Interviewer: The starting design is a 65-residue minibinder against the cell division protein BolA from Psittacicella.

The target: MEDLISRIGEELKKLDLIDFKVFLESNHVTIVAVSELFTDMSLLKKQQYIMRATKPFLASGEIHAVHIKAFTPEQWKVEKFQYQ

The starting binder: SEARRRAVKRGATRLVRILAERGEHEKAAFLREVLRLAEESDDEDLLMLLANLVENYAYQIRRQQ

The predicted pose of the binder on its target:
């Protein structure tokens, strides 16, 4: 049986992302996602896109909340230093 | 579902008041939009997203205490 982080990662791989990171803290998940698609997306649209991958885990109750940090590759050049 | 809609509306209404009282007007305005969408939508996936956003803001407020 795969762990939760790995299972979430498998769903994220189905999206058009250059890179992603998954952090688990208690029953909250933080997802960092990098994609050129985000250049033309509103905040809500970015949330909807990533939630396609996390919806099953929220629906099942395996996670309580998802915190999404969506970056374009240009933004990520600077922001990556803030994620340990 | 109507239960999820009610939870979103209840949570967002509370947070709007707290955020406005703290002077965080941009965040309060965003949550007012969340309320509007929750009122108008029958899309369960959208309601799930909105519930998650409400929880995100609630979590941030708790961490600032």
């Amino acid at each position: 049986m795969e762990d939760l982080i790995s299972r979430i990662g498998e769903e994220l791989k189905k999206l058009d992302l250059i890179d992603f990171k998954v952090f688990l803290e208690s029953n909250h998940v933080t997802i960092v996602a990098v994609s050129e698609l985000f250049t033309d997306m509103s905040l809500l649209k970015k949330q909807q896109y990533i939630m396609r991958a996390t919806k099953p885990f929220l629906a099942s109750g395996e996670i309580h909340a998802v915190h999404i940090k969506a970056f374009t590759p240009e933004q990520w050049k600077v922001e990556k230093f803030q994620y340990q | 579902s109507e239960a999820r809609r009610r939870a979103v509306k209840r949570g967002a209404t509370r947070l709007v008041r707290i955020l406005a009282e703290r002077g965080e007007h941009e965040k309060a305005a965003f949550l007012r939009e969340v309320l509007r969408l929750a009122e108008e939508s029958d899309d369960e996936d959208l309601l799930m997203l909105l519930a998650n956003l409400v929880e995100n803001y609630a979590y941030q407020i708790r961490r600032q205490q």

How does it sit?

Designer: The structures here, and every verdict on whether binding strengthens, weakens or holds, are computed rather than measured. The binder mainly uses its third helix. Its Asp45 forms a salt bridge with target Lys55, its Met48 rests on target Lys55 and Ala59, and its Leu49 and Leu53 meet the target helix around Gln47. Binder Asn52 and Asn56 hydrogen-bond to the backbone of Val66, on a target strand, while binder Glu55 and Tyr59 reach nearby histidines. From the binder's second helix, Phe30 touches target Leu43.

Interviewer: The first design puts methionine in place of both Asn52, bonded to target Val66, and Glu55, which hydrogen-bonds to target His64 and touches Ala65. Does it bind more or less avidly?

Designer: Far less avidly, the prediction says. Met52 lies against target Met51 and Val66, Met55 only grazes the target, and both hydrogen bonds disappear. Their loss may explain the drop, though neither change can be singled out. The starting design remains our template, the best so far.

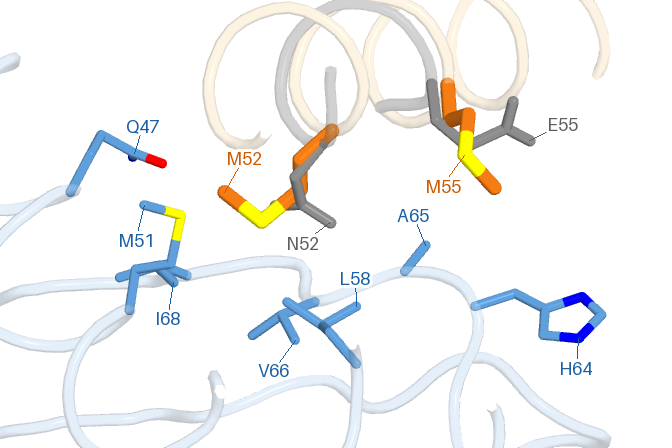
Methionine in place of Asn52 and Glu55 near target Met51, His64 and Val66, with old side chains gray, new ones orange and target residues blue. In every panel, a dashed line is a polar contact in that particular model; a bond that most other predictions lack is treated as absent in the text.

Interviewer: Does alanine in place of Gly11, a first-helix residue with no lasting target contact, make this a better binder?

Designer: Yes, it is predicted to, and this becomes the template. Ala11 makes no lasting contact either, but alanine favors a helix more than glycine does, so it may steady the fold. Packing shifts elsewhere: binder Phe30 gains target Leu44 and Gln47, binder Met48 gains target Met51, and binder Leu49 loosens.

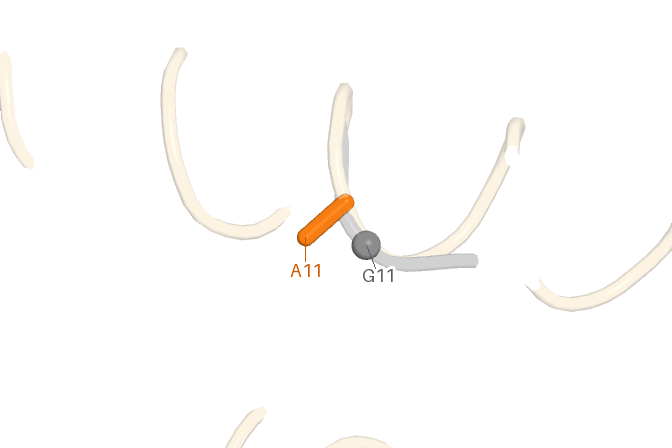
Alanine in place of Gly11, with no target residue close enough to draw.

Interviewer: Take leucine in place of Phe30, which now covers target Leu43, Leu44 and Gln47. Is that a stronger binder or a weaker one?

Designer: Neither; it is expected to bind equivalently, so Phe30 stays. Leucine covers the same residues, suggesting that this largely hydrophobic patch doesn't require a ring.

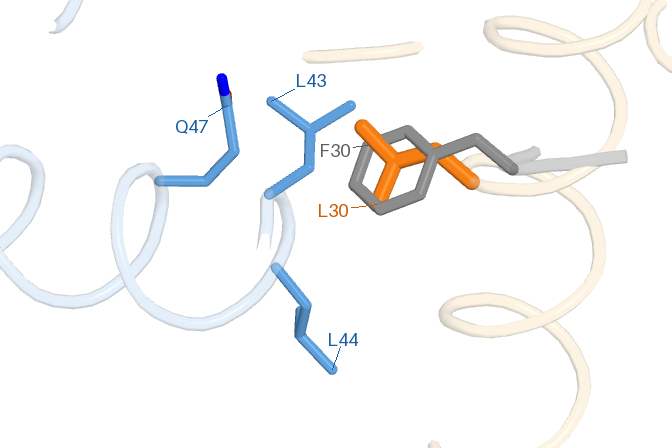
Leucine in place of Phe30, beside target Leu43, Leu44 and Gln47.

Interviewer: Next come glutamine in place of Glu33, which has no steady contact, and glutamate in place of Gln60, which grazes target His67. What happens to affinity?

Designer: Predicted affinity rises, and both changes join the template. Gln33 brushes target Leu44, while Glu60 has no steady partner. These contacts don't explain the gain.

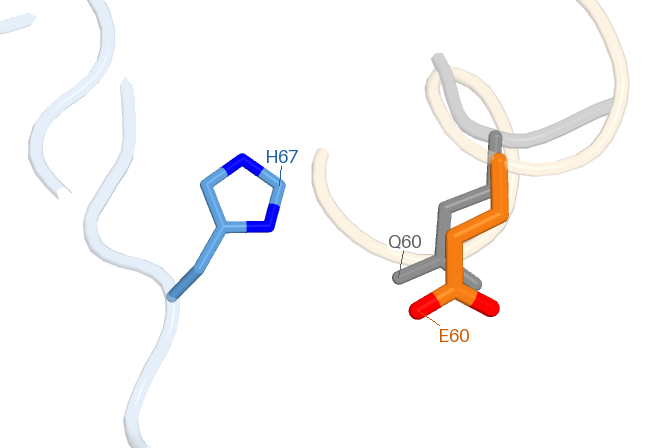
Glutamate in place of Gln60, near target His67.

Interviewer: Binder Leu49 now only skims the target helix, while Asn52 touches target Met51 and bonds to Val66. Would you expect valine in place of Leu49, with threonine in place of Asn52, to destabilise the complex?

Designer: Yes, the modelled complex is greatly destabilised, and neither is kept. Val49 meets target Met51, and Thr52 touches target Val66 without the backbone bond. That missing bond is a plausible cause, although two beta-branched residues could also strain the helix.

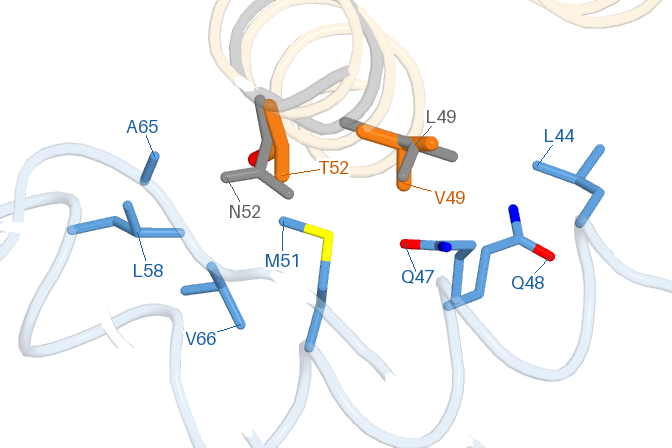
Valine in place of Leu49 and threonine in place of Asn52, near target Gln47, Met51 and Val66.

Interviewer: Is glutamine in place of Leu46, which hardly reaches target Gln48, an improvement or a regression?

Designer: A large regression in predicted binding, so Leu46 stays. Gln46 makes the same faint contact, but packing rearranges: binder Phe30 loses target Gln47 and binder Met48 loses target Met51, while the binder's Leu49 and Leu53 gain contacts. Leucine may support the binder's own structure in a way a polar amide cannot.

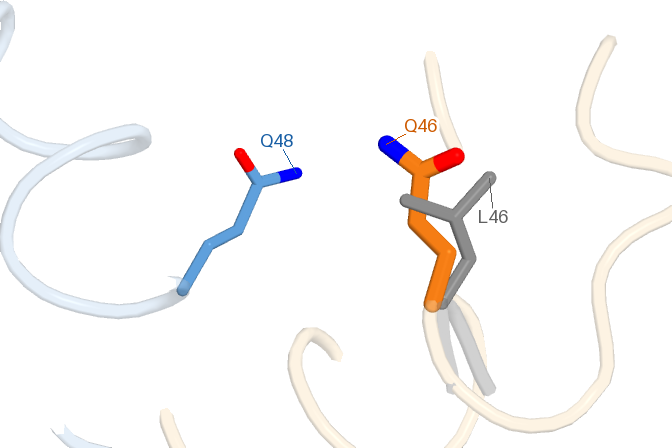
Glutamine in place of Leu46, near target Gln48.

Interviewer: Binder Asn56 hydrogen-bonds to target His67 and the Val66 backbone. With valine in place of Asn56, is the target bound more or less avidly?

Designer: More avidly, by the prediction, and Val56 enters the template. It rests against target His67 with neither hydrogen bond. Perhaps those bonds scarcely repaid the cost of stripping water from asparagine, and a compact branched side chain fits better.

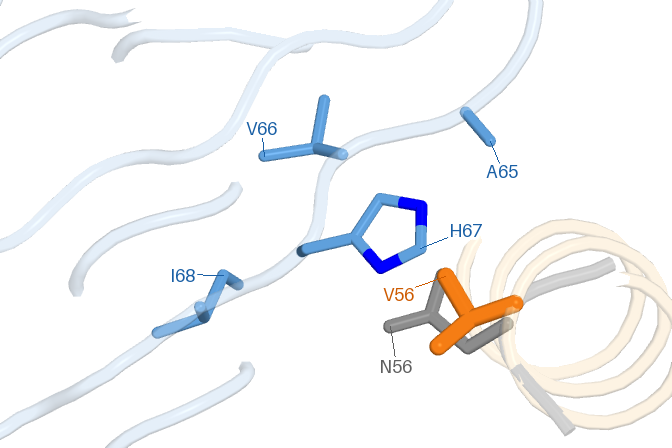
Valine in place of Asn56, beside target Val66 and His67.

Interviewer: Now glutamate goes in place of Asn52, still against target Met51 and bonded to Val66, and arginine in place of Glu60, which brushes target His67 and Lys69. Does that make a better binder?

Designer: No, a far worse one is predicted, and the template stands. The binder can't be placed reliably, so its contacts are unknown. Glutamate adds charge and lacks asparagine's hydrogen-bond donor, which might suit this site poorly, but the arginine could also contribute.

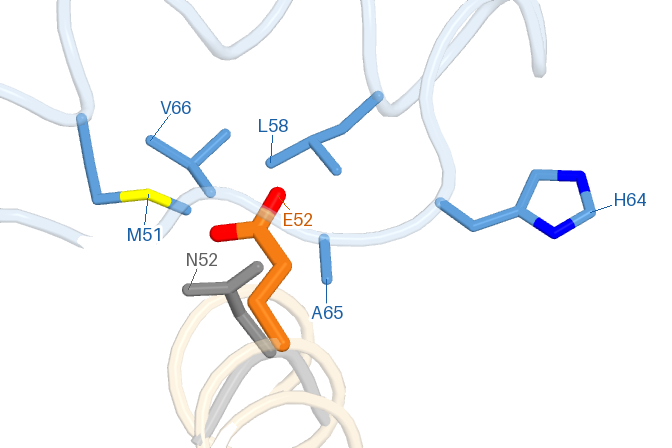
Glutamate in place of Asn52, laid onto the earlier design's pose near target Met51 and Val66.

Interviewer: Which better describes methionine in place of Leu46, at the fringe of target Gln48: stronger or weaker?

Designer: Neither; computed binding is equivalent, and leucine is retained. Methionine has the same marginal contact. Since glutamine fares so badly here, hydrophobic character seems to matter more than exact shape.

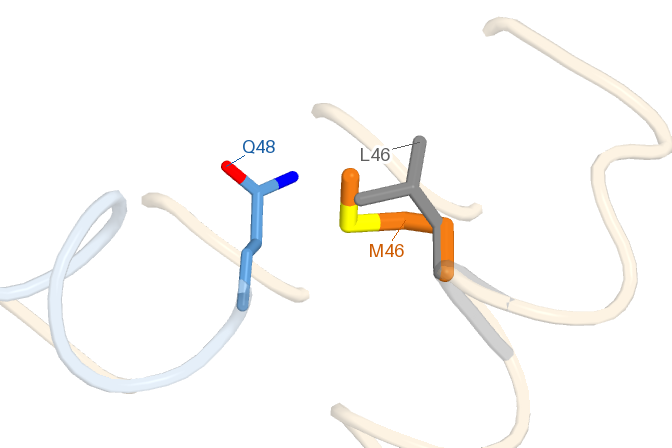
Methionine in place of Leu46, near target Gln48.

Interviewer: What happens to affinity with histidine in place of Phe30, over target Leu43, Leu44 and Gln47?

Designer: Predicted affinity holds steady, and so does the template. Histidine keeps those contacts and adds a hydrogen bond to target Gln47, while binder Tyr59 loses one to target Glu25. The gain and loss may cancel.

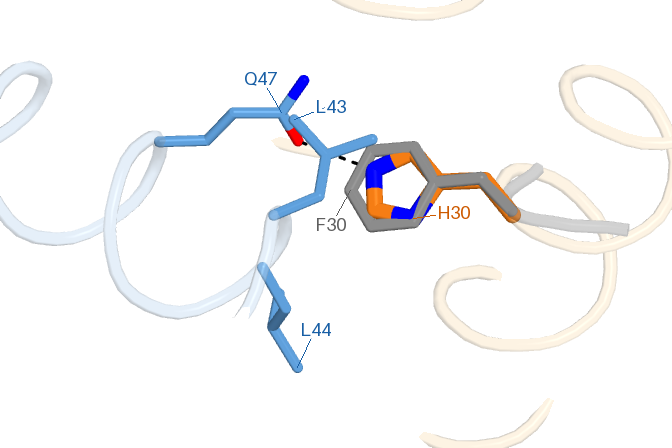
Histidine in place of Phe30, beside target Leu43, Leu44 and Gln47.

Interviewer: Would you expect phenylalanine in place of Leu49, currently against target Gln47, to destabilise the complex?

Designer: Yes, it is predicted to, so Leu49 remains. The ring touches more of the target, spanning Leu44, Gln47, Gln48 and Met51. The contacts alone don't explain the decline, though the bulk may be awkward to accommodate.

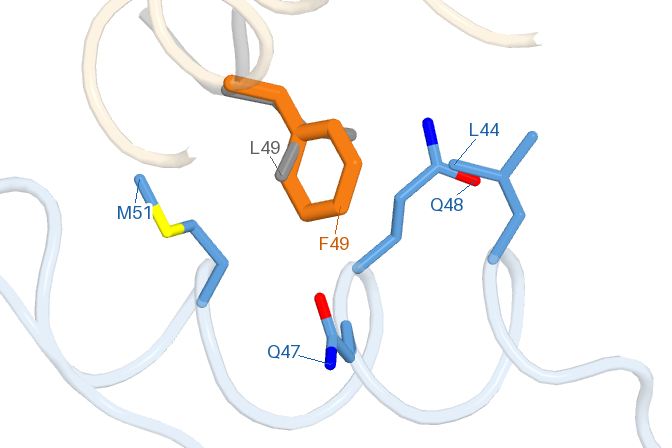
Phenylalanine in place of Leu49, beside target Leu44, Gln47, Gln48 and Met51.

Interviewer: Binder Glu55 now only skims target His28, His64 and Ala65. Is leucine in its place an improvement or a regression?

Designer: Neither; it is modelled as on par and isn't adopted. Leu55 settles against target Ala65, while binder Met48 loses target Ala59, possibly an even trade.

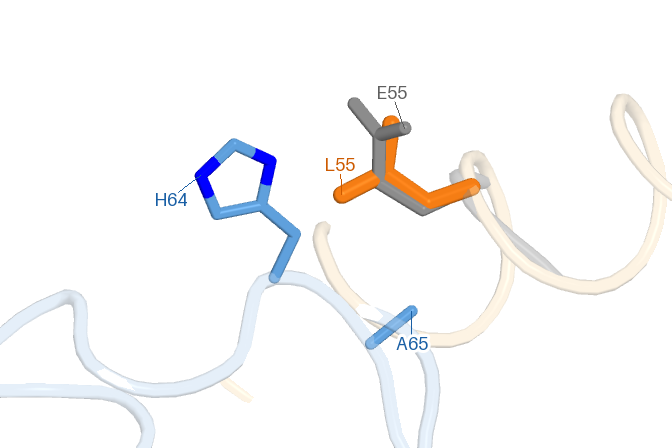
Leucine in place of Glu55, near target His64 and Ala65.

Interviewer: Glutamate in place of Gln33, which brushes target Leu44, restores the starting residue. Does that bind more or less avidly?

Designer: Apparently neither; predicted binding looks unchanged, and Gln33 stays. Glu33 has no steady contact. This hints that Glu60 supplied the earlier paired gain, although the template has since acquired Val56.

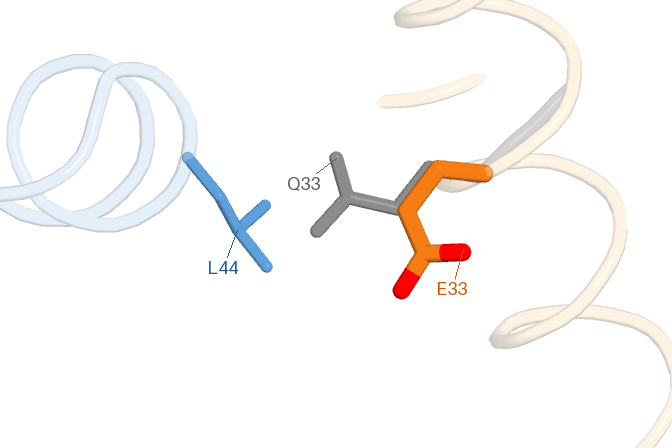
Glutamate in place of Gln33, near target Leu44.

Interviewer: Does glutamine in place of Glu55, lightly touching target His28, His64 and Ala65, make a better binder?

Designer: No, it's no different in the prediction, so Glu55 is retained. The same faint contacts persist, suggesting that the negative charge contributes little.

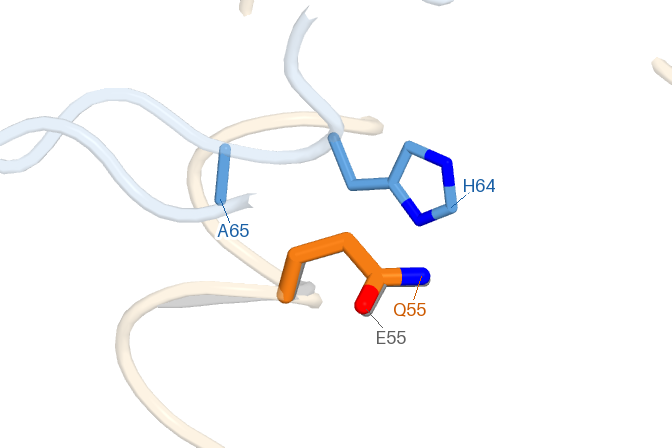
Glutamine in place of Glu55, near target His64 and Ala65.

Interviewer: Consider leucine in place of both Phe30, on target Leu43, Leu44 and Gln47, and Met48, on target Met51, Lys55, Leu58 and Ala59. Stronger or weaker?

Designer: Neither; equivalent binding is expected, and the template stands. Leu30 holds the same patch, and Leu48 keeps all but target Ala59. New contacts elsewhere, including binder Glu26 against target Leu43, may compensate.

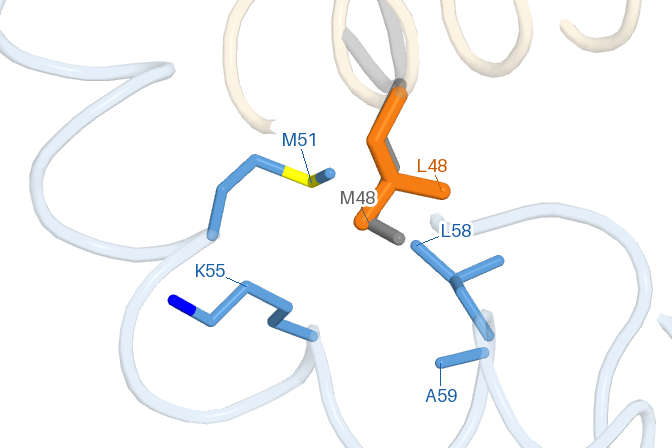
Leucine in place of Met48, beside target Met51, Lys55, Leu58 and Ala59.

Interviewer: Binder Tyr59 hydrogen-bonds to target Glu25 and lies against His28 and His67. What happens to affinity with glutamine in its place?

Designer: Predicted affinity falls sharply, so Tyr59 stays. No dependable binding arrangement emerges. Glutamine probably can't supply both the ring's broad surface against the histidines and the hydroxyl's reach to target Glu25.

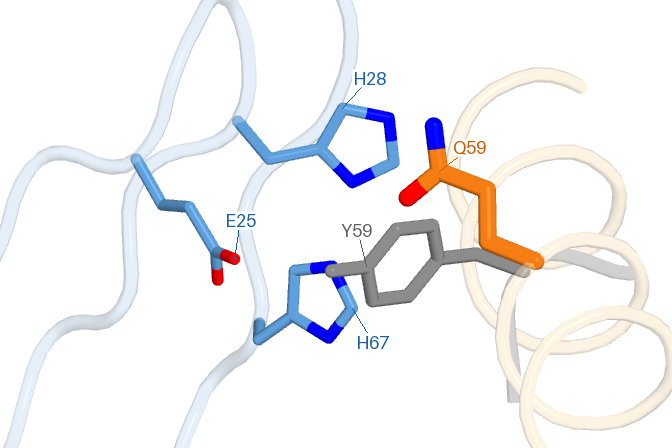
Glutamine in place of Tyr59, laid onto the earlier design's pose near target Glu25, His28 and His67.

Interviewer: Take isoleucine in place of Phe30, on target Leu43, Leu44 and Gln47, plus leucine in place of Gln33, grazing target Leu44. Would you expect a destabilised complex?

Designer: Yes, that is the prediction, and neither is kept. Ile30 reaches only target Leu43, Leu33 remains marginal, and binder Leu49 loses target Gln47. Isoleucine's branching may cover the patch poorly, but its effect isn't isolated.

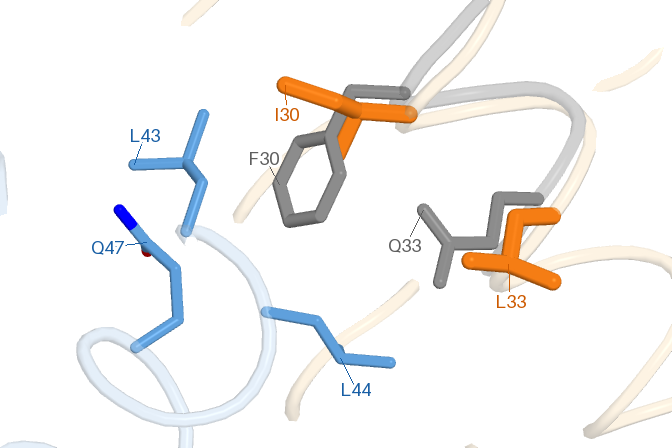
Isoleucine in place of Phe30 and leucine in place of Gln33, near target Leu43, Leu44 and Gln47.

Interviewer: Is threonine in place of Val56, which rests on target His67, an improvement or a regression?

Designer: Neither; predicted binding is on par, and valine stays. Threonine keeps the contact and has nearly the same shape, so shape may count for more than polarity here.

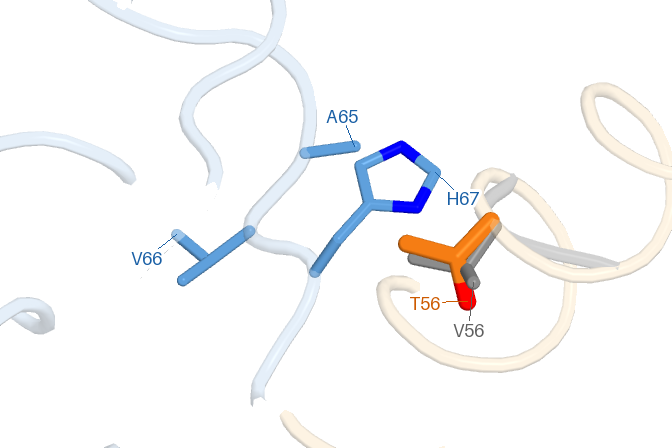
Threonine in place of Val56, near target Ala65, Val66 and His67.

Interviewer: With leucine alone in place of Phe30, still on target Leu43, Leu44 and Gln47, does the present template bind more or less avidly?

Designer: Apparently neither; computed binding is unchanged, and Phe30 remains. Leucine again covers the patch, which probably suffices. Binder Gln33 gains contact with target Leu44, while binder Tyr59 loses its bond to target Glu25.

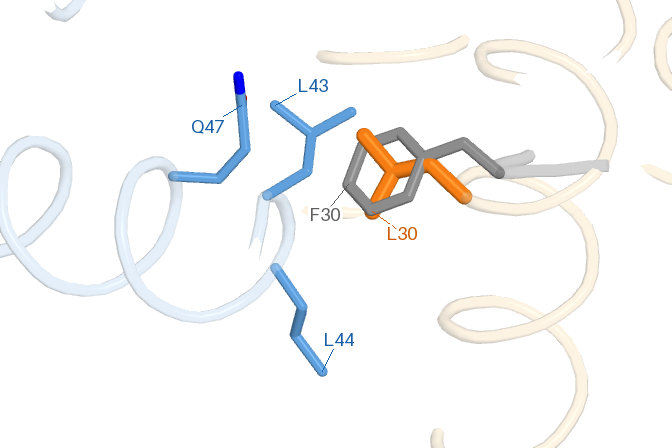
Leucine in place of Phe30, beside target Leu43, Leu44 and Gln47.

Interviewer: Which design comes out best overall?

Designer: The one with alanine in place of Gly11, glutamine in place of Glu33, valine in place of Asn56 and glutamate in place of Gln60. It is predicted to bind far better than the start, with a confidently modelled interface.

Its sequence: SEARRRAVKRAATRLVRILAERGEHEKAAFLRQVLRLAEESDDEDLLMLLANLVEVYAYEIRRQQ

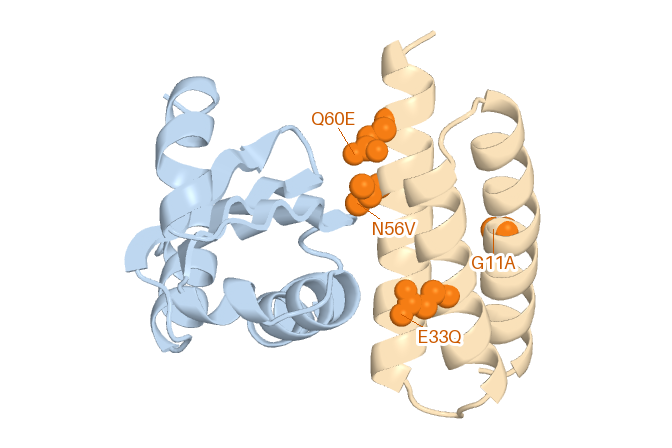
The final complex, with the target pale blue, the binder pale orange and side chains that differ from the start as orange spheres.

Interviewer: So what does this target want from a binder?

Designer: Along the target's strands, the predictions favor binder Asn52 bonded to the Val66 backbone, though every replacement for it comes with a second change. They favor a small branched residue, valine or threonine, at binder position 56 against target His67, and tyrosine at 59 against target His28 and His67. That ring may matter more than its hydrogen bond, which some equivalent designs lose.

On the target's helical side, they favor phenylalanine, leucine or histidine at binder position 30, methionine or leucine at 48, and leucine over phenylalanine at 49. Binder Asp45 pairs with target Lys55 and binder Leu37 touches target Leu44, though neither is varied. Away from the main contacts, the binder does better with alanine at 11, a hydrophobic residue at 46 and possibly glutamate at 60, while 55 tolerates leucine or glutamine.

The predictions argue against glutamine at binder position 46 or 59, a bulky ring at 49 and, less certainly, isoleucine at 30 or giving up Asn52.